# Tuning a nanobody against the DbpA/CsdA RNA-binding domain

The target is the RNA-binding domain of a bacterial DbpA/CsdA-type DEAD box helicase: MARLWMSVGEAHGVAPGDVVGCILGETGLPSGTVGVVDIRERHTFVDVAAESANAIITKLNRTTIRGQRLKVKFA

The starting nanobody is: QVKLEESGGGLVQAGRSLRLSCAASEHDKNTIKMGWFRQAPGKERESVAVIRSYNDRTSYADSVKGRFTISRDNAKKTLYLQMNSLKPEDTAVYYCAAHFYLVDRYSSWGQGTQVTVSS

Predicted starting complex, target first:
Amino acid sequence: MARLWMSVGEAHGVAPGDVVGCILGETGLPSGTVGVVDIRERHTFVDVAAESANAIITKLNRTTIRGQRLKVKFA
Amino acid sequence: QVKLEESGGGLVQAGRSLRLSCAASEHDKNTIKMGWFRQAPGKERESVAVIRSYNDRTSYADSVKGRFTISRDNAKKTLYLQMNSLKPEDTAVYYCAAHFYLVDRYSSWGQGTQVTVSS
Repeated sequence: MARLWMSVGEAHGVAPGDVVGCILGETGLPSGTVGVVDIRERHTFVDVAAESANAIITKLNRTTIRGQRLKVKFA
Repeated sequence: QVKLEESGGGLVQAGRSLRLSCAASEHDKNTIKMGWFRQAPGKERESVAVIRSYNDRTSYADSVKGRFTISRDNAKKTLYLQMNSLKPEDTAVYYCAAHFYLVDRYSSWGQGTQVTVSS
């Protein structure tokens, strides 16, 4: 698993289902790709399959969650 | 546990409209998508419309595209299905369901509401 940082958190109305749904919906990867989701106040850490991390970063940097534009990088 | 309850079904003439509601007992932070499904007598349950939690993007069965609209009101914890231009073949029990990422399937289902479309 690789750990990613996301520029959204609880202050933006983001819930774990939004994070997982965004990753799976944007990439088409299987549900086992996503591990622990740790939502903080203004950012989120999420564990993903290491082999998928770069694809996830690329796709999610082009999308929004709950209307918020995302920045995603390795934690 | 999230409990789902459908309402708004009934008997309606072909060409008319109905709006179904699905009330959720609580906001579930693990929901990745919600949907409406239907089952006619003697047939398998089929997906009708799905809405994704993170961006409200929708998808529809080909048989209902352009006629049905899924939407939700997060403040009311309610999912809607607007059904326009109803046809007799839309007659079915309609269910709302929630898909949670932890279980990788639709695992919370309502009891269903009957929709009957007469010609």

The site centers on a helical stretch of the target, comprising P16, G17, D18, V20, G21, C22, L24, G25 and E26. Its glycines, lacking side chains, leave the backbone open to close approach. Target E10, A15, S31 and V37 and the loop residues T64, I65 and R66 complete the site.

Every structure and every verdict on binding here comes from calculation, not experiment. Each round alters the incumbent, the best design so far, and is judged against it. Changes are always in the binder, and numbering is sequential along each chain.

## 1. N to R at position 30

Binder N30, in CDR1, only grazes target P16 and G17. With arginine, predicted binding is about the same, and the starting design remains the incumbent. R30 brushes target G17, while binder I32 loses its packing on the helix at no evident net cost.

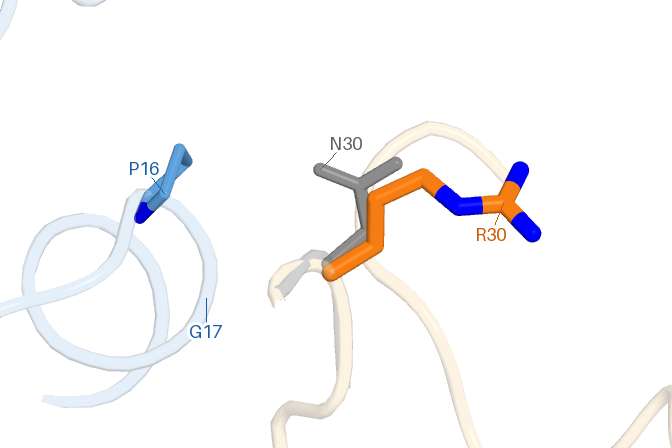
N to R at position 30, with the old side chain gray, the new one orange, and target P16 and G17 blue. These views use one predicted model apiece and draw its polar contacts as dashes; only those that persist from model to model count as bonds in the text.

## 2. K to Y at position 29 and Y to R at position 101

Binder K29 rests on target A15 and shares a backbone hydrogen bond with G17, while binder Y101, in CDR3, covers target P16, G17 and V20. The pair of changes is strongly disfavored by the calculation and is dropped. The variant cannot be placed reliably, and this round cannot apportion the blame.

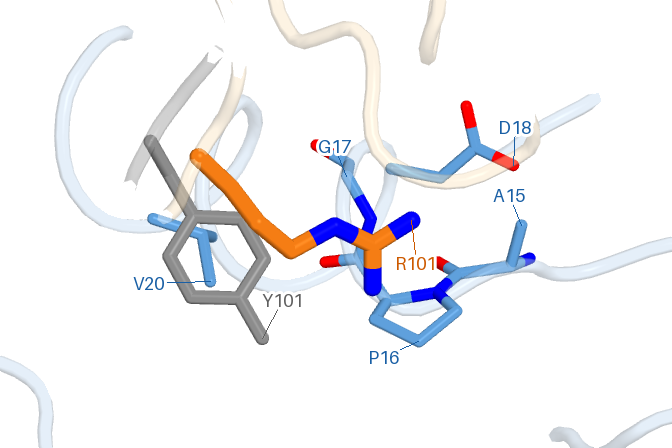
Y to R at position 101, with the variant laid onto the incumbent's pose beside target A15, P16, G17, D18 and V20.

## 3. I to M at position 32

Binder I32, in CDR1, lies against target G17, V20 and G21. The methionine variant is predicted to bind better and becomes the incumbent. M32 touches the same residues, so the gain may come from fit: a flexible, unbranched chain could settle more closely on this flat, glycine-rich surface.

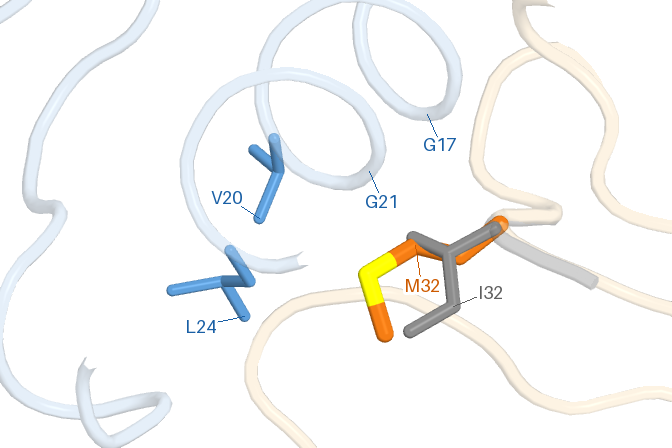
I to M at position 32, with target G17, V20, G21 and L24.

## 4. F to D at position 100

Binder F100, in CDR3, has no lasting contact with the target. The predicted effect of aspartate is positive, and the change is carried forward. D100 also stays clear, but its neighbor Y101 picks up packing against target G17. An indirect effect on the loop's shape is plausible.

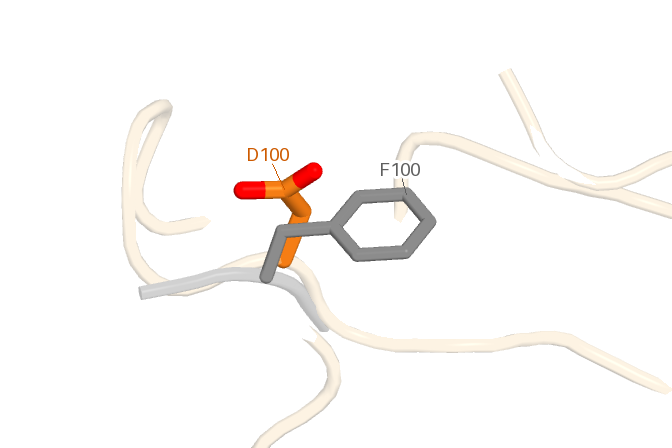
F to D at position 100, with no target residue near enough to draw.

## 5. N to H at position 30

Binder N30 sits at the fringe of target P16 and G17. The calculation is indifferent to histidine, so the incumbent stands. H30 touches just as lightly. Binder K29 gains packing on target P16, and binder S53 a backbone hydrogen bond to target R66, but added contacts need not add up to a benefit.

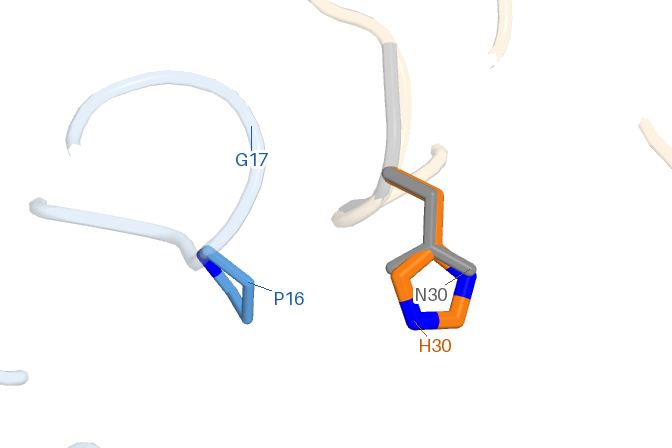
N to H at position 30, with target P16 and G17.

## 6. Y to A at position 54

Binder Y54, in CDR2, nestles among target D18, G21, C22, E26 and I65, hydrogen-bonding to E26 and, backbone to backbone, with R66. Alanine brings a large predicted loss, and tyrosine stays.

A54 keeps the backbone bond but gives up target G21 and E26, and binder M32 slips off target V20. New contacts from binder R52 to target G25 and binder N55 to target E26 do not compensate. The ring probably fills space between helix and loop that a methyl group cannot.

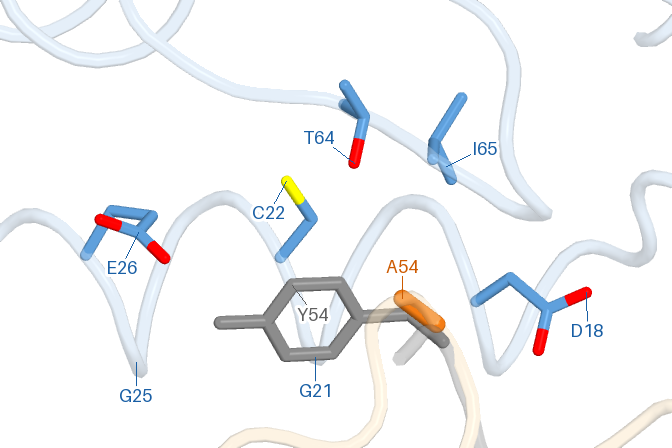
Y to A at position 54, with target D18, G21, C22, E26 and I65.

## 7. S to N at position 53 and H to F at position 99

Binder S53 hydrogen-bonds to target D18, whereas binder H99, in CDR3, makes no persistent contact. Together the changes are computed to be favorable, and both enter the incumbent. N53 only skims target D18 and R66, and F99 remains off the interface. The contacts do not explain the gain, and neither change can take sole credit.

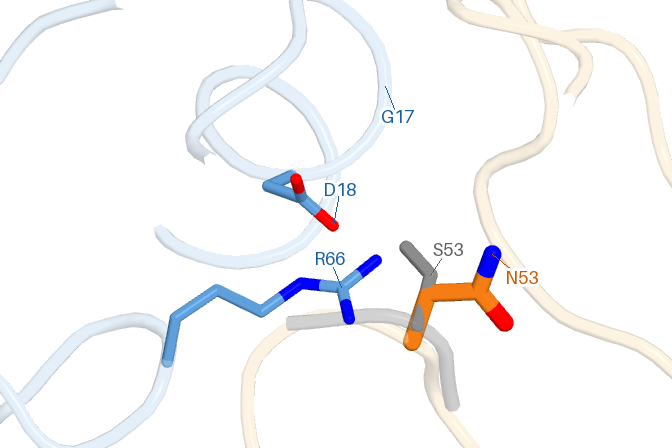
S to N at position 53, with target G17, D18 and R66.

## 8. N to K at position 55

Binder N55, in CDR2, lightly touches target E26. The lysine variant is predicted to bind far worse and is discarded. No dependable pose emerges, so the cause is unclear, but a nearby opposite charge evidently does not guarantee a gain.

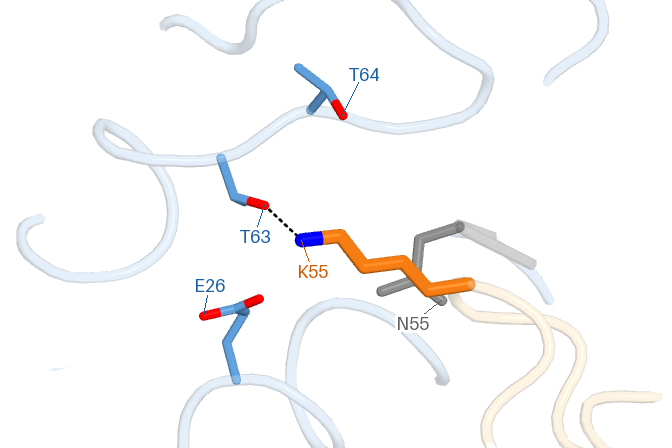
N to K at position 55, with target E26, T63 and T64.

## 9. T to V at position 31

Binder T31 has only glancing contact with target G17. Valine is computed to be neutral, and threonine is retained. V31 makes the same faint contact, which suggests that the hydroxyl group contributes little here.

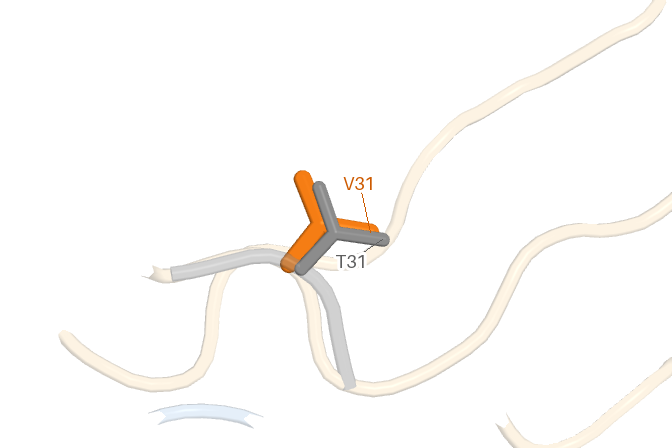
T to V at position 31, with no target residue near enough to draw.

## 10. K to R at position 29

Binder K29 leans on target A15 and bonds through its backbone to G17. Arginine yields neither a predicted gain nor a loss, leaving the incumbent in place. R29 keeps those contacts, reaches target P16 and forms a salt bridge with E10. An exposed ion pair may do little more than repay the cost of shedding water.

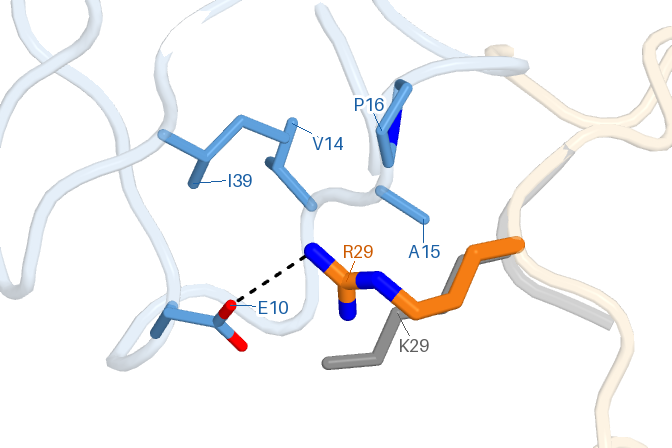
K to R at position 29, with target E10, A15 and P16.

## 11. N to M at position 30 and Y to M at position 54

Binder N30 is peripheral, near target P16 and G17, while binder Y54 spans the target's helix and its I65 loop. The predicted effect is strongly negative, and neither change is kept. The complex has no trustworthy pose. Given round 6, loss of the ring is the likelier cause, although it is not isolated here.

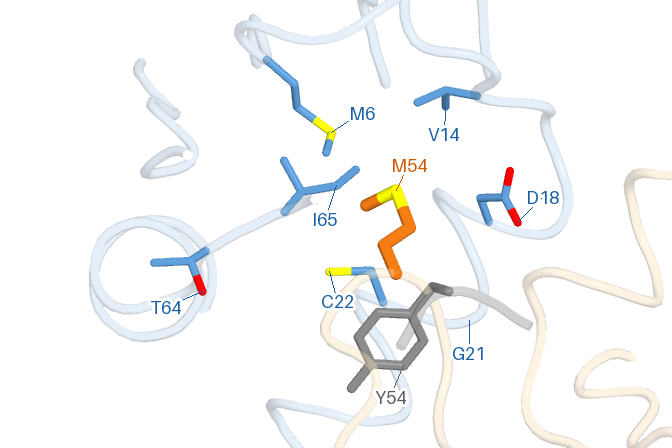
Y to M at position 54, with target D18, G21, C22, T64 and I65.

## 12. Y to R at position 101

Binder Y101 lies across target P16, G17 and V20. Arginine, now tried alone, is disfavored by the calculation and set aside. R101 still reaches target P16 and V20 but loses G17. Its long chain seems a partial substitute for a flat ring over glycine.

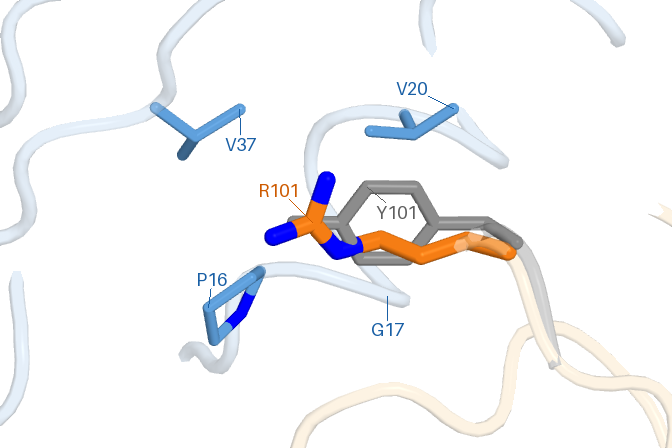
Y to R at position 101, with target P16, G17, V20 and V37.

## 13. Y to E at position 101

The same tyrosine, on target P16, G17 and V20, is exchanged for glutamate. The predicted loss is large, so Y101 remains. E101 holds on to target V20 alone. It covers less of the patch, and its charge is probably ill suited to so nonpolar a surface.

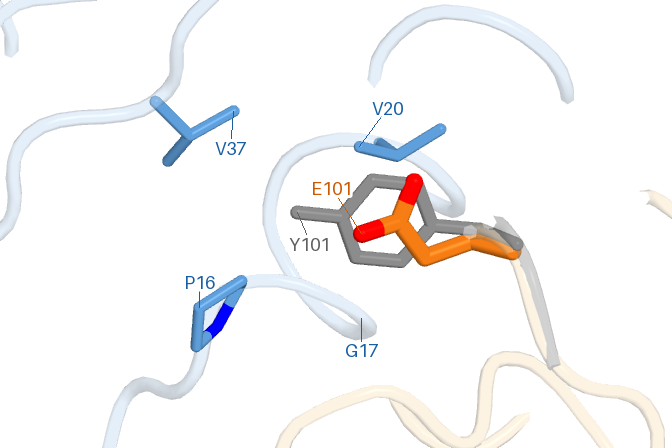
Y to E at position 101, with target P16, G17, V20 and V37.

## 14. Y to W at position 54

Binder Y54 contacts target D18, G21, C22, E26, I65 and R66. The tryptophan variant is predicted to bind about equally well and does not displace the incumbent. W54 preserves the hydrogen bonds to target E26 and R66, trading packing on E26 and I65 for G25, while binder M32 loses target V20. An aromatic ring bearing a hydrogen-bond donor appears to be what matters.

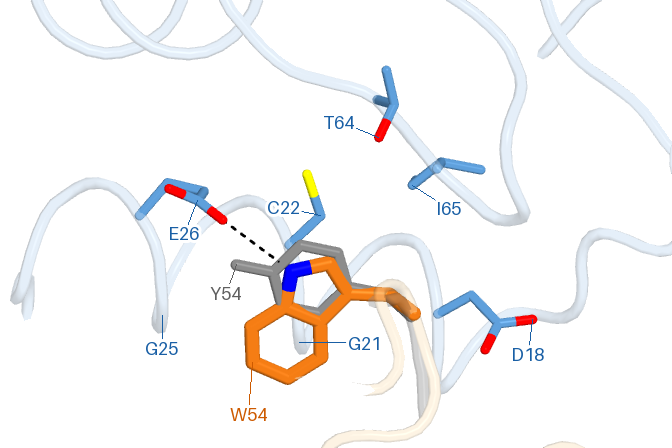
Y to W at position 54, with target D18, G21, C22, G25, E26 and I65.

## 15. N to M at position 30 and N to Q at position 53

Both binder asparagines touch only lightly, N30 at target P16 and G17, and N53 at target D18 and R66. The combination is computed to be unfavorable and is not adopted. M30 and Q53 graze the same partners, so the contacts reveal neither the reason nor the change responsible.

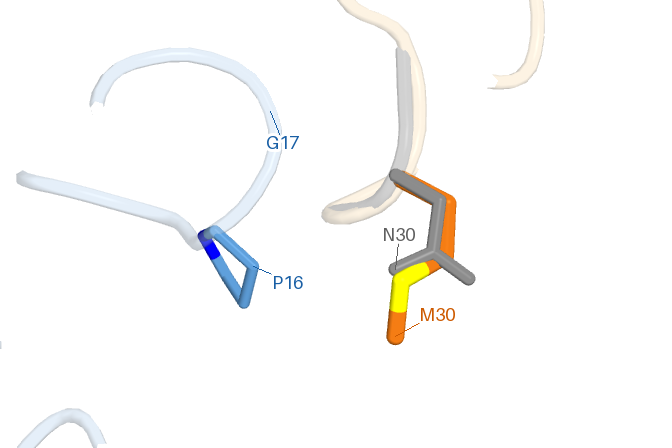
N to M at position 30, with target P16 and G17.

## 16. N to P at position 30

Binder N30 skirts target P16 and G17. Proline is heavily disfavored by the calculation, and the incumbent holds.

The pose shifts: P30 presses on target G17 and D18, binder T31 meets target G17 and V20, and binder D28 forms a salt bridge with target R66. Meanwhile binder K29 loses both its packing and its backbone bond, and binder M32 leaves target V20. Since arginine and histidine are tolerated here, proline's constrained backbone probably distorts CDR1.

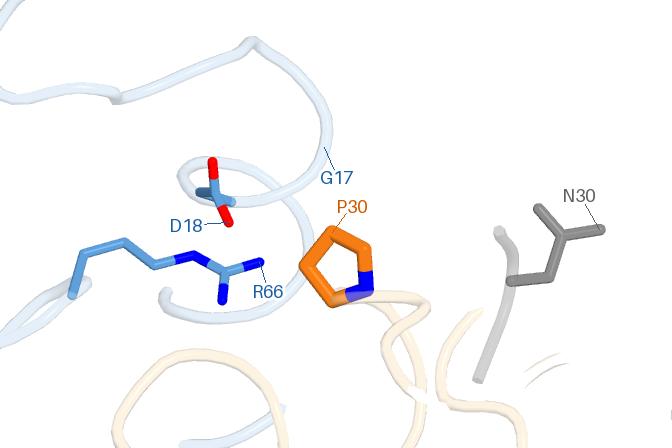
N to P at position 30, with the old binder laid onto the new pose beside target G17, D18 and R66.

## 17. H to S at position 27

Binder H27, in CDR1, just reaches target A15 and R66. The predicted effect of serine is negligible, and histidine stays. S27 makes no stable contact, implying that the original touches are dispensable.

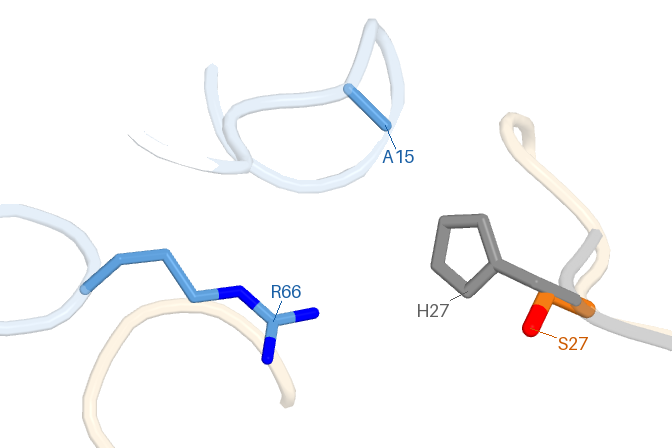
H to S at position 27, with target A15 and R66.

## 18. D to N at position 104

Binder D104, in CDR3, hydrogen-bonds to target S31. The calculation finds little to choose between acid and amide, so the incumbent is unchanged. N104 merely brushes target S31, suggesting that this outlying bond is worth little.

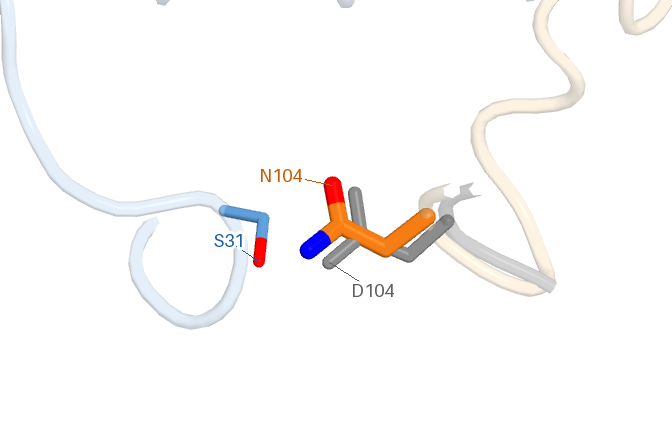
D to N at position 104, with target S31.

## 19. Y to T at position 101

Binder Y101 spreads over target P16, G17 and V20. With threonine the design is predicted to bind much worse, and the change is rejected. T101 keeps no regular contact, and binder M32 loses target V20. The short, branched side chain apparently cannot reach the patch.

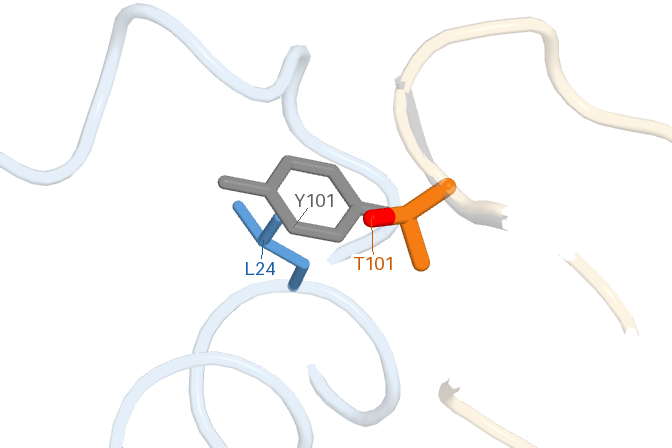
Y to T at position 101, with the old binder laid onto the new pose and target L24 drawn.

## The resulting design and its interface

The best design overall is the incumbent from round 7: QVKLEESGGGLVQAGRSLRLSCAASEHDKNTMKMGWFRQAPGKERESVAVIRNYNDRTSYADSVKGRFTISRDNAKKTLYLQMNSLKPEDTAVYYCAAFDYLVDRYSSWGQGTQVTVSS

It carries I to M at position 32, S to N at position 53, H to F at position 99 and F to D at position 100. It is predicted to bind far better than the start, and its interface is modelled with confidence.

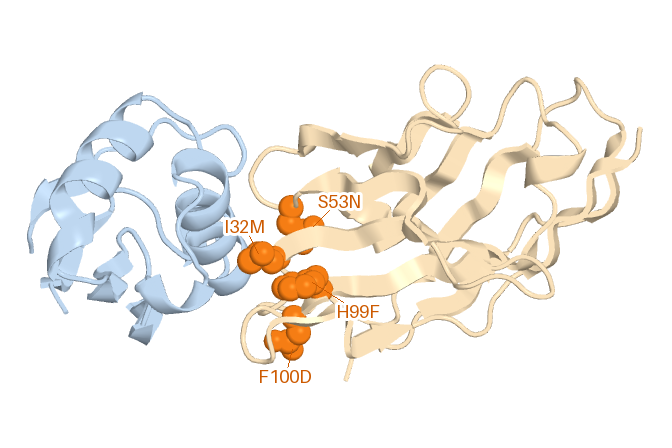
The whole final complex, with the target pale blue, the binder pale orange and the side chains that differ from the start as orange spheres.

The predictions favor a binder that covers the target's glycine-rich helix with broad or adaptable side chains. Binder position 54 calls for an aromatic hydrogen-bond donor, tyrosine or tryptophan, lying over target G21 and C22 and bonding to E26. At position 101, tyrosine is preferred over every alternative tried for covering target P16, G17 and V20. At position 32, methionine suits target G17, V20 and G21 better than isoleucine. Position 29 accepts lysine or arginine, both of which keep the backbone bond to target G17.

Away from these anchors, the calculation favors binder D100 and the pairing of N53 with F99, despite their scant contact with the target. It is largely indifferent to polar contacts gained or lost at target E10 and S31. The changes it warns against are removing the ring at position 54 or 101, placing proline at 30 or lysine at 55, and combining methionine at 30 with glutamine at 53.